Scientist: A phenylalanine juts from a helix of our target, the D-alanyl carrier protein from Kurthia, beside a serine and an aspartate. The target sequence is: MDKEKVIQIIADVCEDDVVLEERDLDLFQEGLLDSFGTINLLVAIEDELGINVPITVFNREEWNTPNNIVMQLEELA

The starting antibody Fv is: VH: EVQLQESGPSLVKPSQTLSLTCSVTGVSITKDDWNWIRKFPGNKFEYMGYIYSAENTRYNPSLKSRISFTRDTSKNQFYLKLNSVTTEDTATYYCAILIELIWGAGTTVTVSS VL: DVVMTQSPVSLPVSLGDQASISCRSSQSSTSKYNYIIVHWFLQKPGQSPKLLIYKNYTRISGVPDRFSGSGSGTDFTFKISRVEAEDLGVYFCFQVKGNSQTFGGGTKLEIK

Modelled complex:
Amino acid sequence: MDKEKVIQIIADVCEDDVVLEERDLDLFQEGLLDSFGTINLLVAIEDELGINVPITVFNREEWNTPNNIVMQLEELA
Amino acid sequence: EVQLQESGPSLVKPSQTLSLTCSVTGVSITKDDWNWIRKFPGNKFEYMGYIYSAENTRYNPSLKSRISFTRDTSKNQFYLKLNSVTTEDTATYYCAILIELIWGAGTTVTVSS
Amino acid sequence: DVVMTQSPVSLPVSLGDQASISCRSSQSSTSKYNYIIVHWFLQKPGQSPKLLIYKNYTRISGVPDRFSGSGSGTDFTFKISRVEAEDLGVYFCFQVKGNSQTFGGGTKLEIK
Repeated sequence: MDKEKVIQIIADVCEDDVVLEERDLDLFQEGLLDSFGTINLLVAIEDELGINVPITVFNREEWNTPNNIVMQLEELA
Repeated sequence: EVQLQESGPSLVKPSQTLSLTCSVTGVSITKDDWNWIRKFPGNKFEYMGYIYSAENTRYNPSLKSRISFTRDTSKNQFYLKLNSVTTEDTATYYCAILIELIWGAGTTVTVSS
Repeated sequence: DVVMTQSPVSLPVSLGDQASISCRSSQSSTSKYNYIIVHWFLQKPGQSPKLLIYKNYTRISGVPDRFSGSGSGTDFTFKISRVEAEDLGVYFCFQVKGNSQTFGGGTKLEIK
């Protein structure tokens, strides 16, 4: 799985390049990602990587940072 | 199993503050964004905003000067306040979690003298 | 200011007809991965909104396969392949893109 592509998708959805640099930043607590951005992220991941993430599998506690999102996607891949 | 229920006054006079409560069962309100949406007479919906925490709220810019959201995690409730209402604020108000696509039944508020 | 233009406003049909409803966003995506997502829902008088199509084309569990959604970019379409009496009501699209959330104006599906 292309980790750097995932990080770039996250940065693009959040509309903030801080994501490229601070990969352990909690995206929800910082207001960079919300439920609307989450839907956009999951669609983009499926389109670019072919990984279908059901909305019921996603949660803010385990999918809260760029690095954690990558790790969660690696487990589904 | 997750359920949302709106409550509050059905009639509010112009210039007063509208206060609504959303009571949530089946999930802790600390886990998601909690949204307010209203539907005007004539079938027009307006997204009003959400609360995630006291420091993380988002408001529709058209309402930003008049609206505020709060929550009480011990009661598992979140709240809407809309100041200085006019007859144009007459609507059915819904609370919702949009990532799980669950809406409350709605509560109709009429603003009238 | 993002505007979601939904058409038609009123759609008279005979039972068994195909129905088609469109929504167009006034804003295109500014980046490759942050694009427009649309949900479709139905509301009947005195009822809560009922979500039918999630993320442009995904039917919600229990929604008949005669309902479909399609589109990308700024143009989105909702179709009913064969209208039944239970399908009558007002249909809405709801646009999601980053910090922009906008409803379409609604389409009343009614018997001609």

Colleague: Every structure here is computed, and so is every verdict on whether binding rises, falls or holds. Antibody residues are marked HC or LC, for heavy or light chain, and numbered sequentially along each. Unmarked residues, like that Phe36, are the target's.

Scientist: HC Ile99, in CDR-H3, rests on Ser35 and Ile55, while framework LC Tyr54 grazes Ile39 and Ile55. What do HC I99S and LC Y54W do?

Colleague: The modelled interface holds level. The serine makes little contact and the tryptophan settles on Ile39, perhaps compensating.

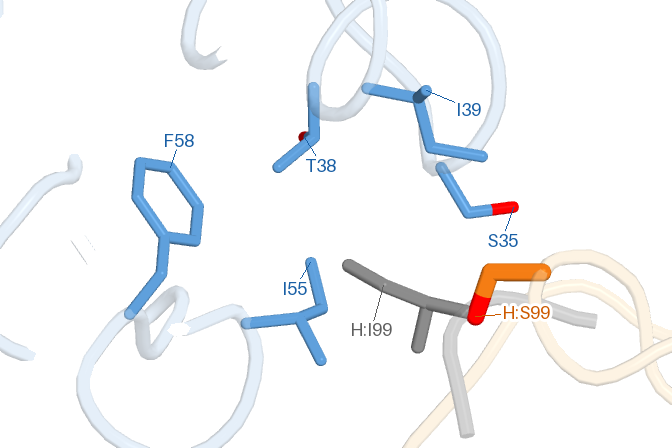
HC I99S near Ser35, Ile39 and Ile55, with the old side chain gray, the new orange and target residues blue. Each close-up shows one of several predicted models, with close polar atoms joined by dashes; a bond that most other predictions lack is treated as absent in the text.

Scientist: And HC I99L with LC S31Q, where the CDR-L1 serine brushes Asp12?

Colleague: There is little predicted change. Leucine keeps isoleucine's contacts and adds Ile39, while glutamine only skims Glu15.

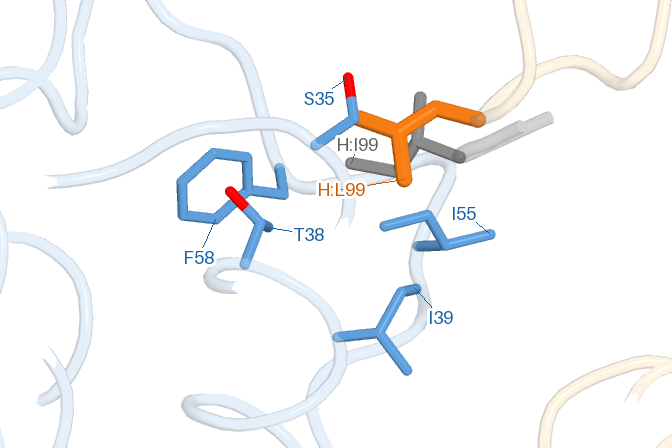
HC I99L beside Ser35, Ile39 and Ile55.

Scientist: HC Arg58, in CDR-H2, forms a salt bridge with Asp34. What about HC R58L with HC I99V?

Colleague: Again the modelled interface is steady. Valine still covers Ser35 and Ile55, and the lost bridge seems dispensable.

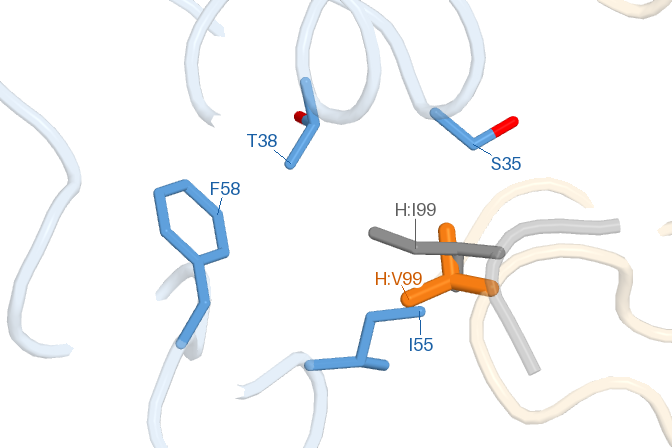
HC I99V beside Ser35 and Ile55.

Scientist: HC Leu98 lies against Phe36. How does HC L98W fare with LC Y54D?

Colleague: About as well as the baseline. Tryptophan touches Ser35 and Phe36, and the aspartate hydrogen-bonds to the Ile55 backbone, with no net predicted gain.

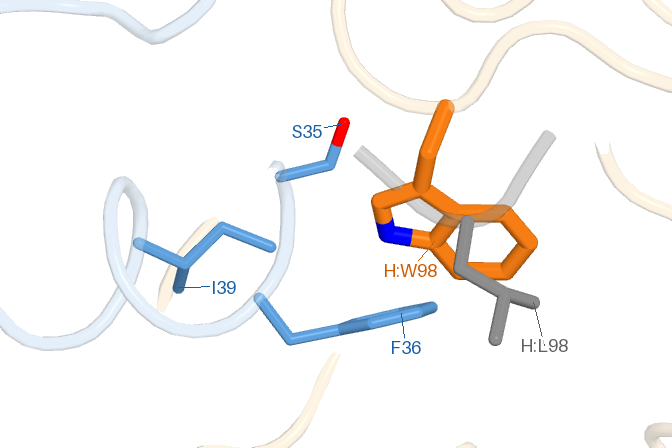
HC L98W with Ser35, Phe36 and Ile39.

Scientist: LC Tyr33 spans Ile9, Asp12, Ala44 and Glu48, its backbone bonding to Asn40. Suppose LC Y33K joins LC S31Y?

Colleague: The modelled interface deteriorates. Lysine pairs with Glu48, and the new tyrosine reaches Ala11, Asp12, Glu15 and Asp17. Those gains probably cannot replace the ring's packing on Ile9 and Ala44 and the lost Asn40 bond.

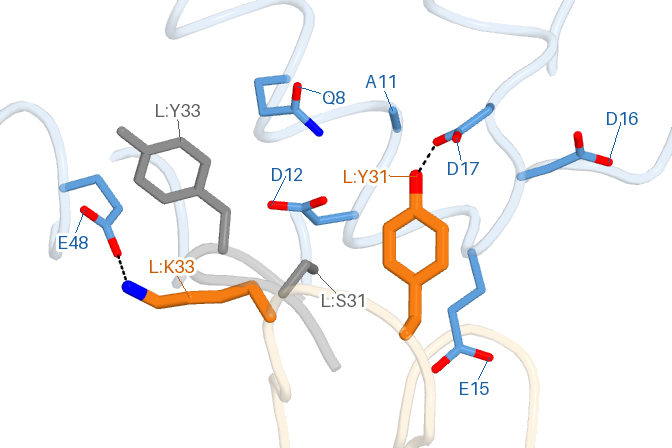
LC Y33K and S31Y near Asp12, Glu15, Asp17 and Glu48, with the old binder laid onto the new pose.

Scientist: LC Tyr35 covers Val43 and Ala44, and hydrogen-bonds to Asp47 and, through its backbone, Asn40. What follows from LC Y35T with HC R58N?

Colleague: A deterioration in the model. Threonine only grazes Asn40, and asparagine has no stable partner. Since losing HC Arg58 was tolerated earlier, the missing ring is the likelier cause.

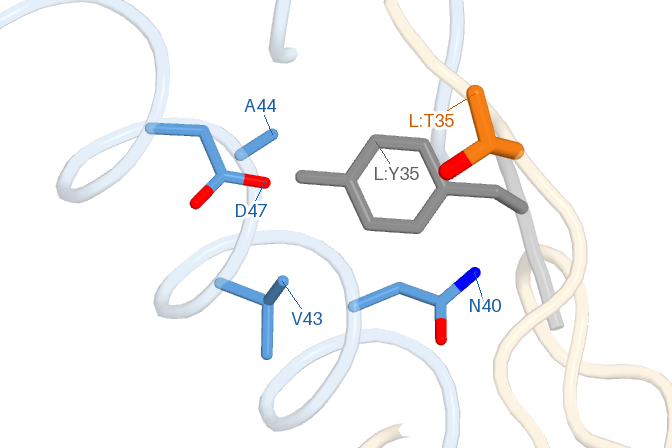
LC Y35T facing Asn40, Val43, Ala44 and Asp47.

Scientist: HC Asp33 bonds to Ser35 and pairs with Arg60, though it sits near the like-charged Asp34. HC Tyr50 bonds to Asp34 and touches Phe36. What about HC D33W with HC Y50S?

Colleague: The modelled interface deteriorates. Tryptophan leans on Asp34 and Ser35, while serine hardly reaches the target. Dismantling the polar network presumably costs more than relieving the repulsion saves.

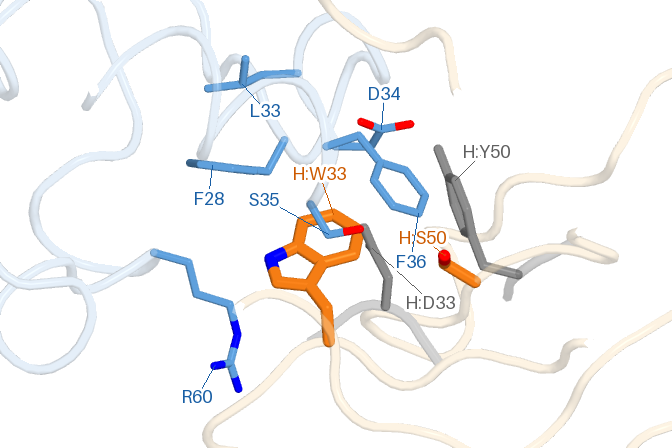
HC D33W and Y50S around Asp34, Ser35, Phe36 and Arg60.

Scientist: LC Val96, in CDR-L3, touches Phe36, and LC Tyr57, in CDR-L2, has no stable contact. What do LC V96Q and LC Y57K give?

Colleague: The modelled interface improves, and this variant becomes the baseline. Glutamine lies against Phe36 and Ile39 and hydrogen-bonds to the Phe36 backbone, while lysine finds no partner. An amide that both packs and bonds is a plausible reason, though neither replacement is isolated.

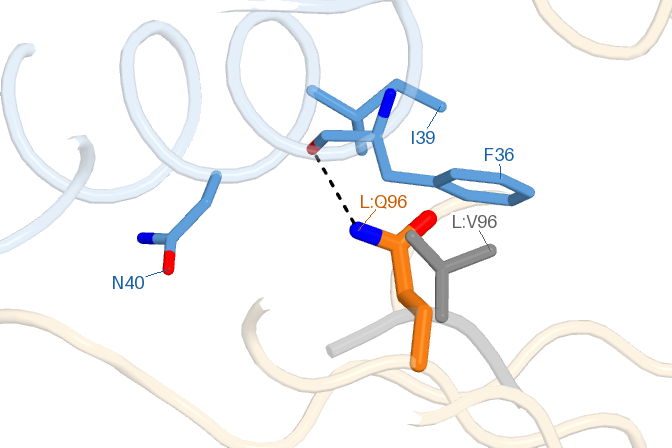
LC V96Q with Phe36, Ile39 and Asn40.

Scientist: From there, what about HC L98F with LC G98A? The leucine packs against Phe36, and the glycine just skims it.

Colleague: The prediction hardly moves. Phenylalanine keeps that contact and alanine reaches Val13, so an aromatic partner appears to offer nothing extra.

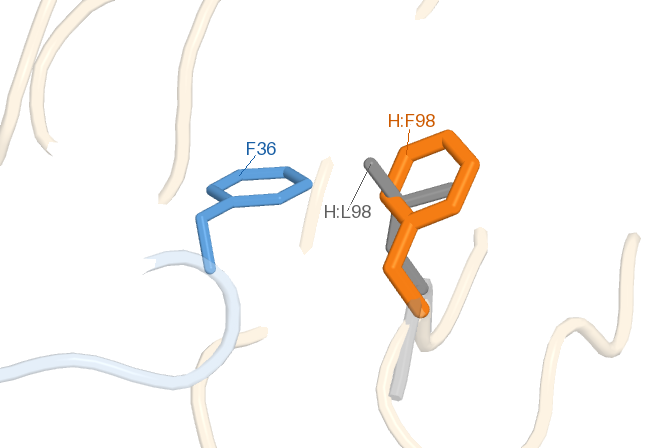
HC L98F against Phe36.

Scientist: HC Tyr52 now only brushes Phe28 and Arg60, while LC Gln101 rests on Phe36. And with HC Y52D and LC Q101D?

Colleague: That pair makes the modelled interface deteriorate. HC Asp52 stays marginal and LC Asp101 leaves Phe36. A carboxylate probably suits the ring's surroundings poorly, although either replacement could contribute.

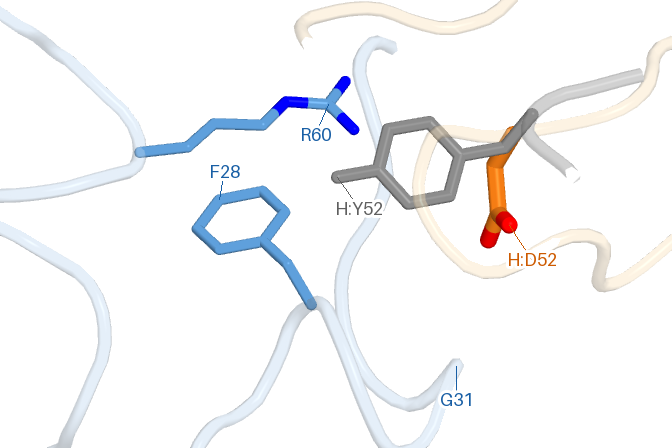
HC Y52D near Phe28, Gly31 and Arg60.

Scientist: HC Leu98 meets Phe36, and HC Ile99 currently meets Ser35, Thr38 and Ile55. What if they swap, as HC L98I and I99L?

Colleague: The modelled interface is much the same. Both touch Phe36, and the leucine also meets Ile39. This patch seems indifferent to side-chain branching.

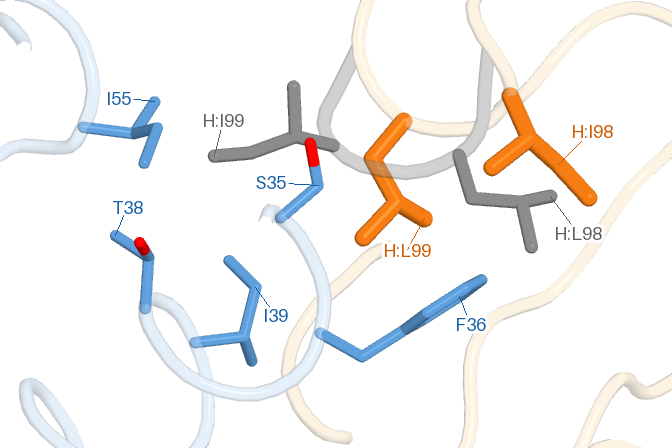
HC L98I and I99L near Ser35, Phe36, Ile39 and Ile55.

Scientist: LC Asn34 hydrogen-bonds to Glu15, and LC Phe94 borders Phe36. How do LC N34L and F94Y compare?

Colleague: They match the baseline in the model. Leucine rests on Glu15 without the bond, which is apparently expendable, and tyrosine preserves the ring contact.

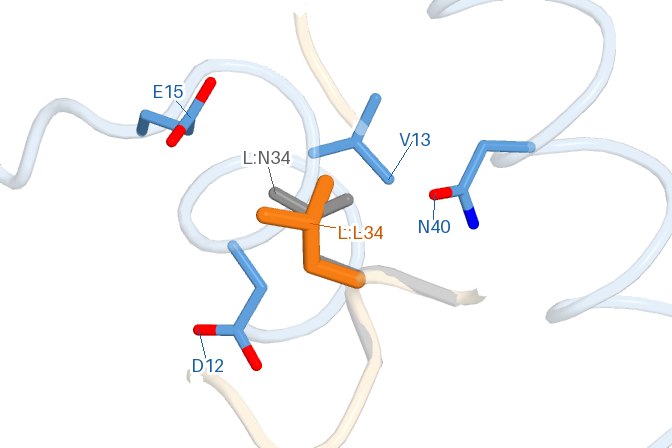
LC N34L near Asp12, Val13 and Glu15.

Scientist: HC Tyr50 still engages Asp34 and Phe36, and HC Asn56 grazes Phe28 and Gly31. What about HC Y50W with HC N56P?

Colleague: Here the modelled interface deteriorates. Tryptophan keeps the Asp34 bond but gives up Phe36, and proline settles on Gln29 and Gly31. The larger ring may fit badly, or proline may strain the loop.

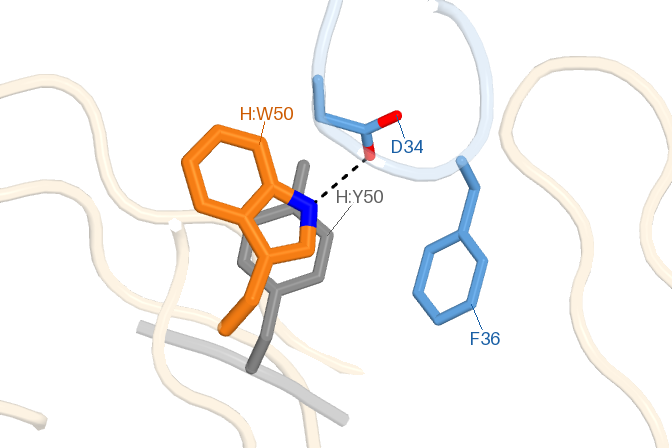
HC Y50W beside Asp34 and Phe36.

Scientist: LC Thr58 and LC Ile60, in CDR-L2, make no stable target contact. What comes of LC T58D and I60A?

Colleague: The modelled interface improves, giving a new baseline. Aspartate only grazes Asn52 and alanine has no stable contact, so their own contacts don't explain it. Elsewhere, HC Tyr52 regains Phe28 and Gln29, and LC Tyr33 adds Val13, perhaps through a small shift in pose.

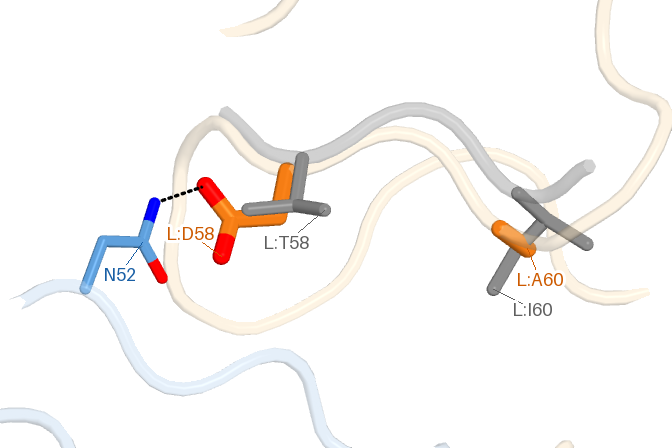
LC T58D and I60A near Asn52, with the old binder laid onto the new pose.

Scientist: So HC Tyr52 touches Phe28 and bonds to Gln29, while LC Gly98 is free. What about HC Y52T with LC G98I?

Colleague: The modelled interface stays level. Threonine merely brushes Asp34, but isoleucine reaches Val13 and Asn40, and HC Ser53 bonds to Arg60, possibly offsetting the loss.

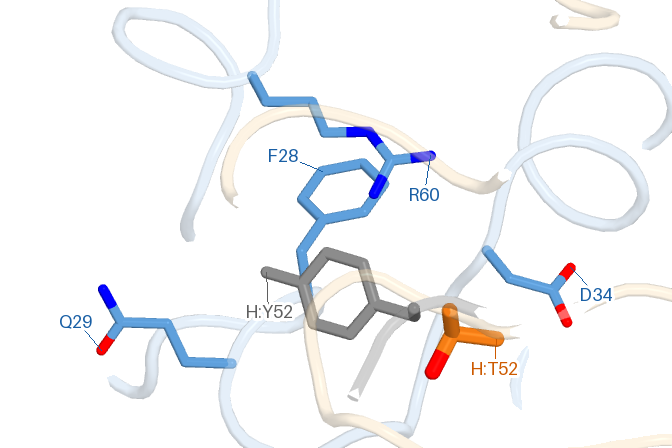
HC Y52T near Phe28, Gln29, Asp34 and Arg60.

Scientist: LC Ile37 sits on Ile39, Asn40 and Val43. And if LC I37P accompanies HC Y52L?

Colleague: The model shows deterioration. Leucine lies on Asp34, proline loses Asn40, and LC Tyr33 loses its bonds to Asn40 and Glu48. As HC Tyr52 proved replaceable, proline disturbing CDR-L1 is the likelier explanation.

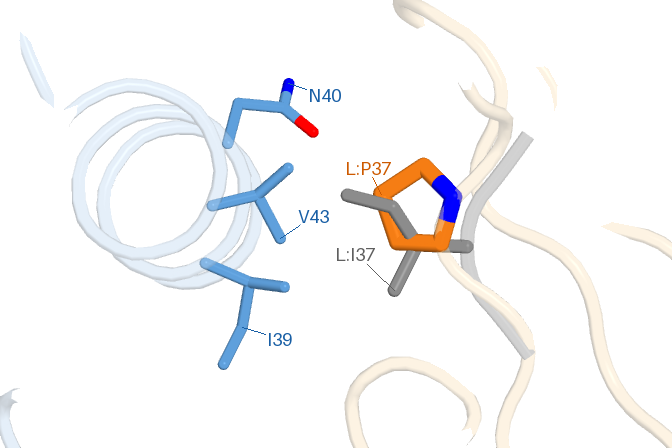
LC I37P against Ile39, Asn40 and Val43.

Scientist: HC Lys31 pairs with Glu61, and LC Gln96 holds the Phe36 backbone and touches Ile39. What do HC K31N and LC Q96K do?

Colleague: The modelled interface deteriorates sharply. Asparagine forfeits the salt bridge, and lysine keeps only the Phe36 packing. CDR-L2 also loses links the baseline has, including LC Lys57 to Glu46. A charge in the amide's place may unsettle the pose.

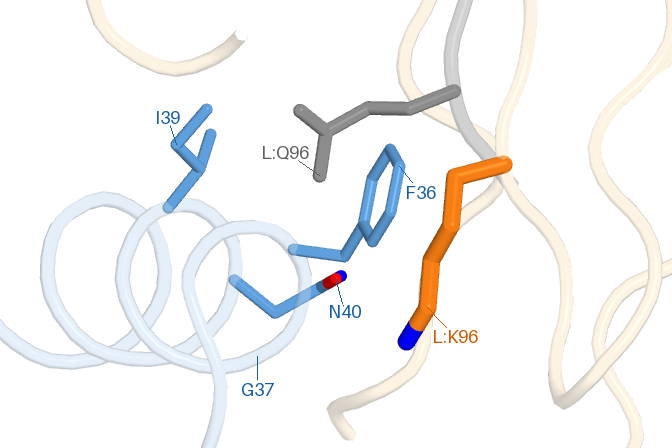
LC Q96K with Phe36, Ile39 and Asn40.

Scientist: LC Tyr35 still covers Val43 and Ala44 and bonds to Asp47. What about LC Y35P with LC Q96I?

Colleague: The deterioration in the model is large. Proline scarcely reaches Asn40, and LC Tyr33 again loses bonds. Isoleucine touches Phe36 and Ile39 but cannot bond to the backbone through its side chain. Both losses probably matter.

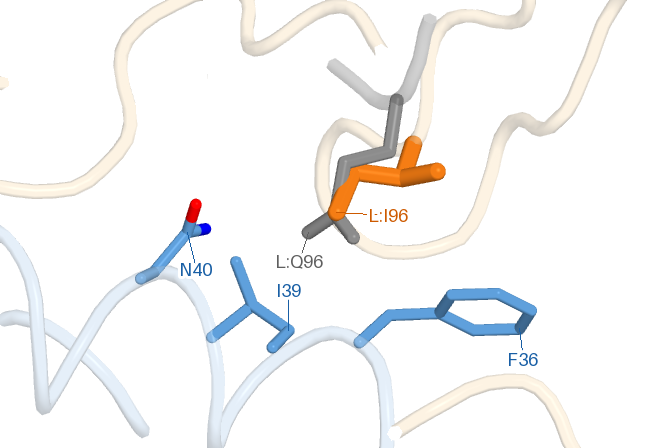
LC Q96I with Phe36, Ile39 and Asn40.

Scientist: Which design is best overall?

Colleague: The one carrying LC Y57K, T58D, I60A and V96Q. Its modelled interface improves greatly on the start and is confidently predicted. Its sequence is: VH: EVQLQESGPSLVKPSQTLSLTCSVTGVSITKDDWNWIRKFPGNKFEYMGYIYSAENTRYNPSLKSRISFTRDTSKNQFYLKLNSVTTEDTATYYCAILIELIWGAGTTVTVSS VL: DVVMTQSPVSLPVSLGDQASISCRSSQSSTSKYNYIIVHWFLQKPGQSPKLLIYKNKDRASGVPDRFSGSGSGTDFTFKISRVEAEDLGVYFCFQQKGNSQTFGGGTKLEIK

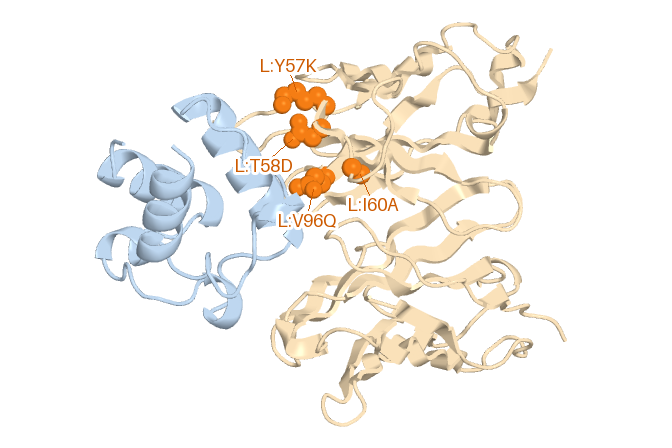
The final complex, with the target pale blue, the binder pale orange and side chains that differ from the start as orange spheres.

Scientist: So what does this target want?

Colleague: The predictions favor enclosing Phe36 with HC Tyr47, HC Leu98, LC Phe94 and LC Gln101, with a neutral amide at LC 96 bonding to its backbone. They favor tyrosines at LC 33 and 35 and isoleucine at LC 37 along the helical face around Asn40, Val43 and Ala44. HC Asp33 and HC Tyr50 suit Ser35, Arg60 and Asp34, while HC Lys31 and LC Lys57 complement Glu61 and Glu46. HC 98 accepts varied hydrophobic side chains, and HC 99 even serine. Since the replacements came in pairs, individual assignments remain inferences, but the predictions argue against new charges beside Phe36, prolines in CDR-L1, and trading away that loop's tyrosines.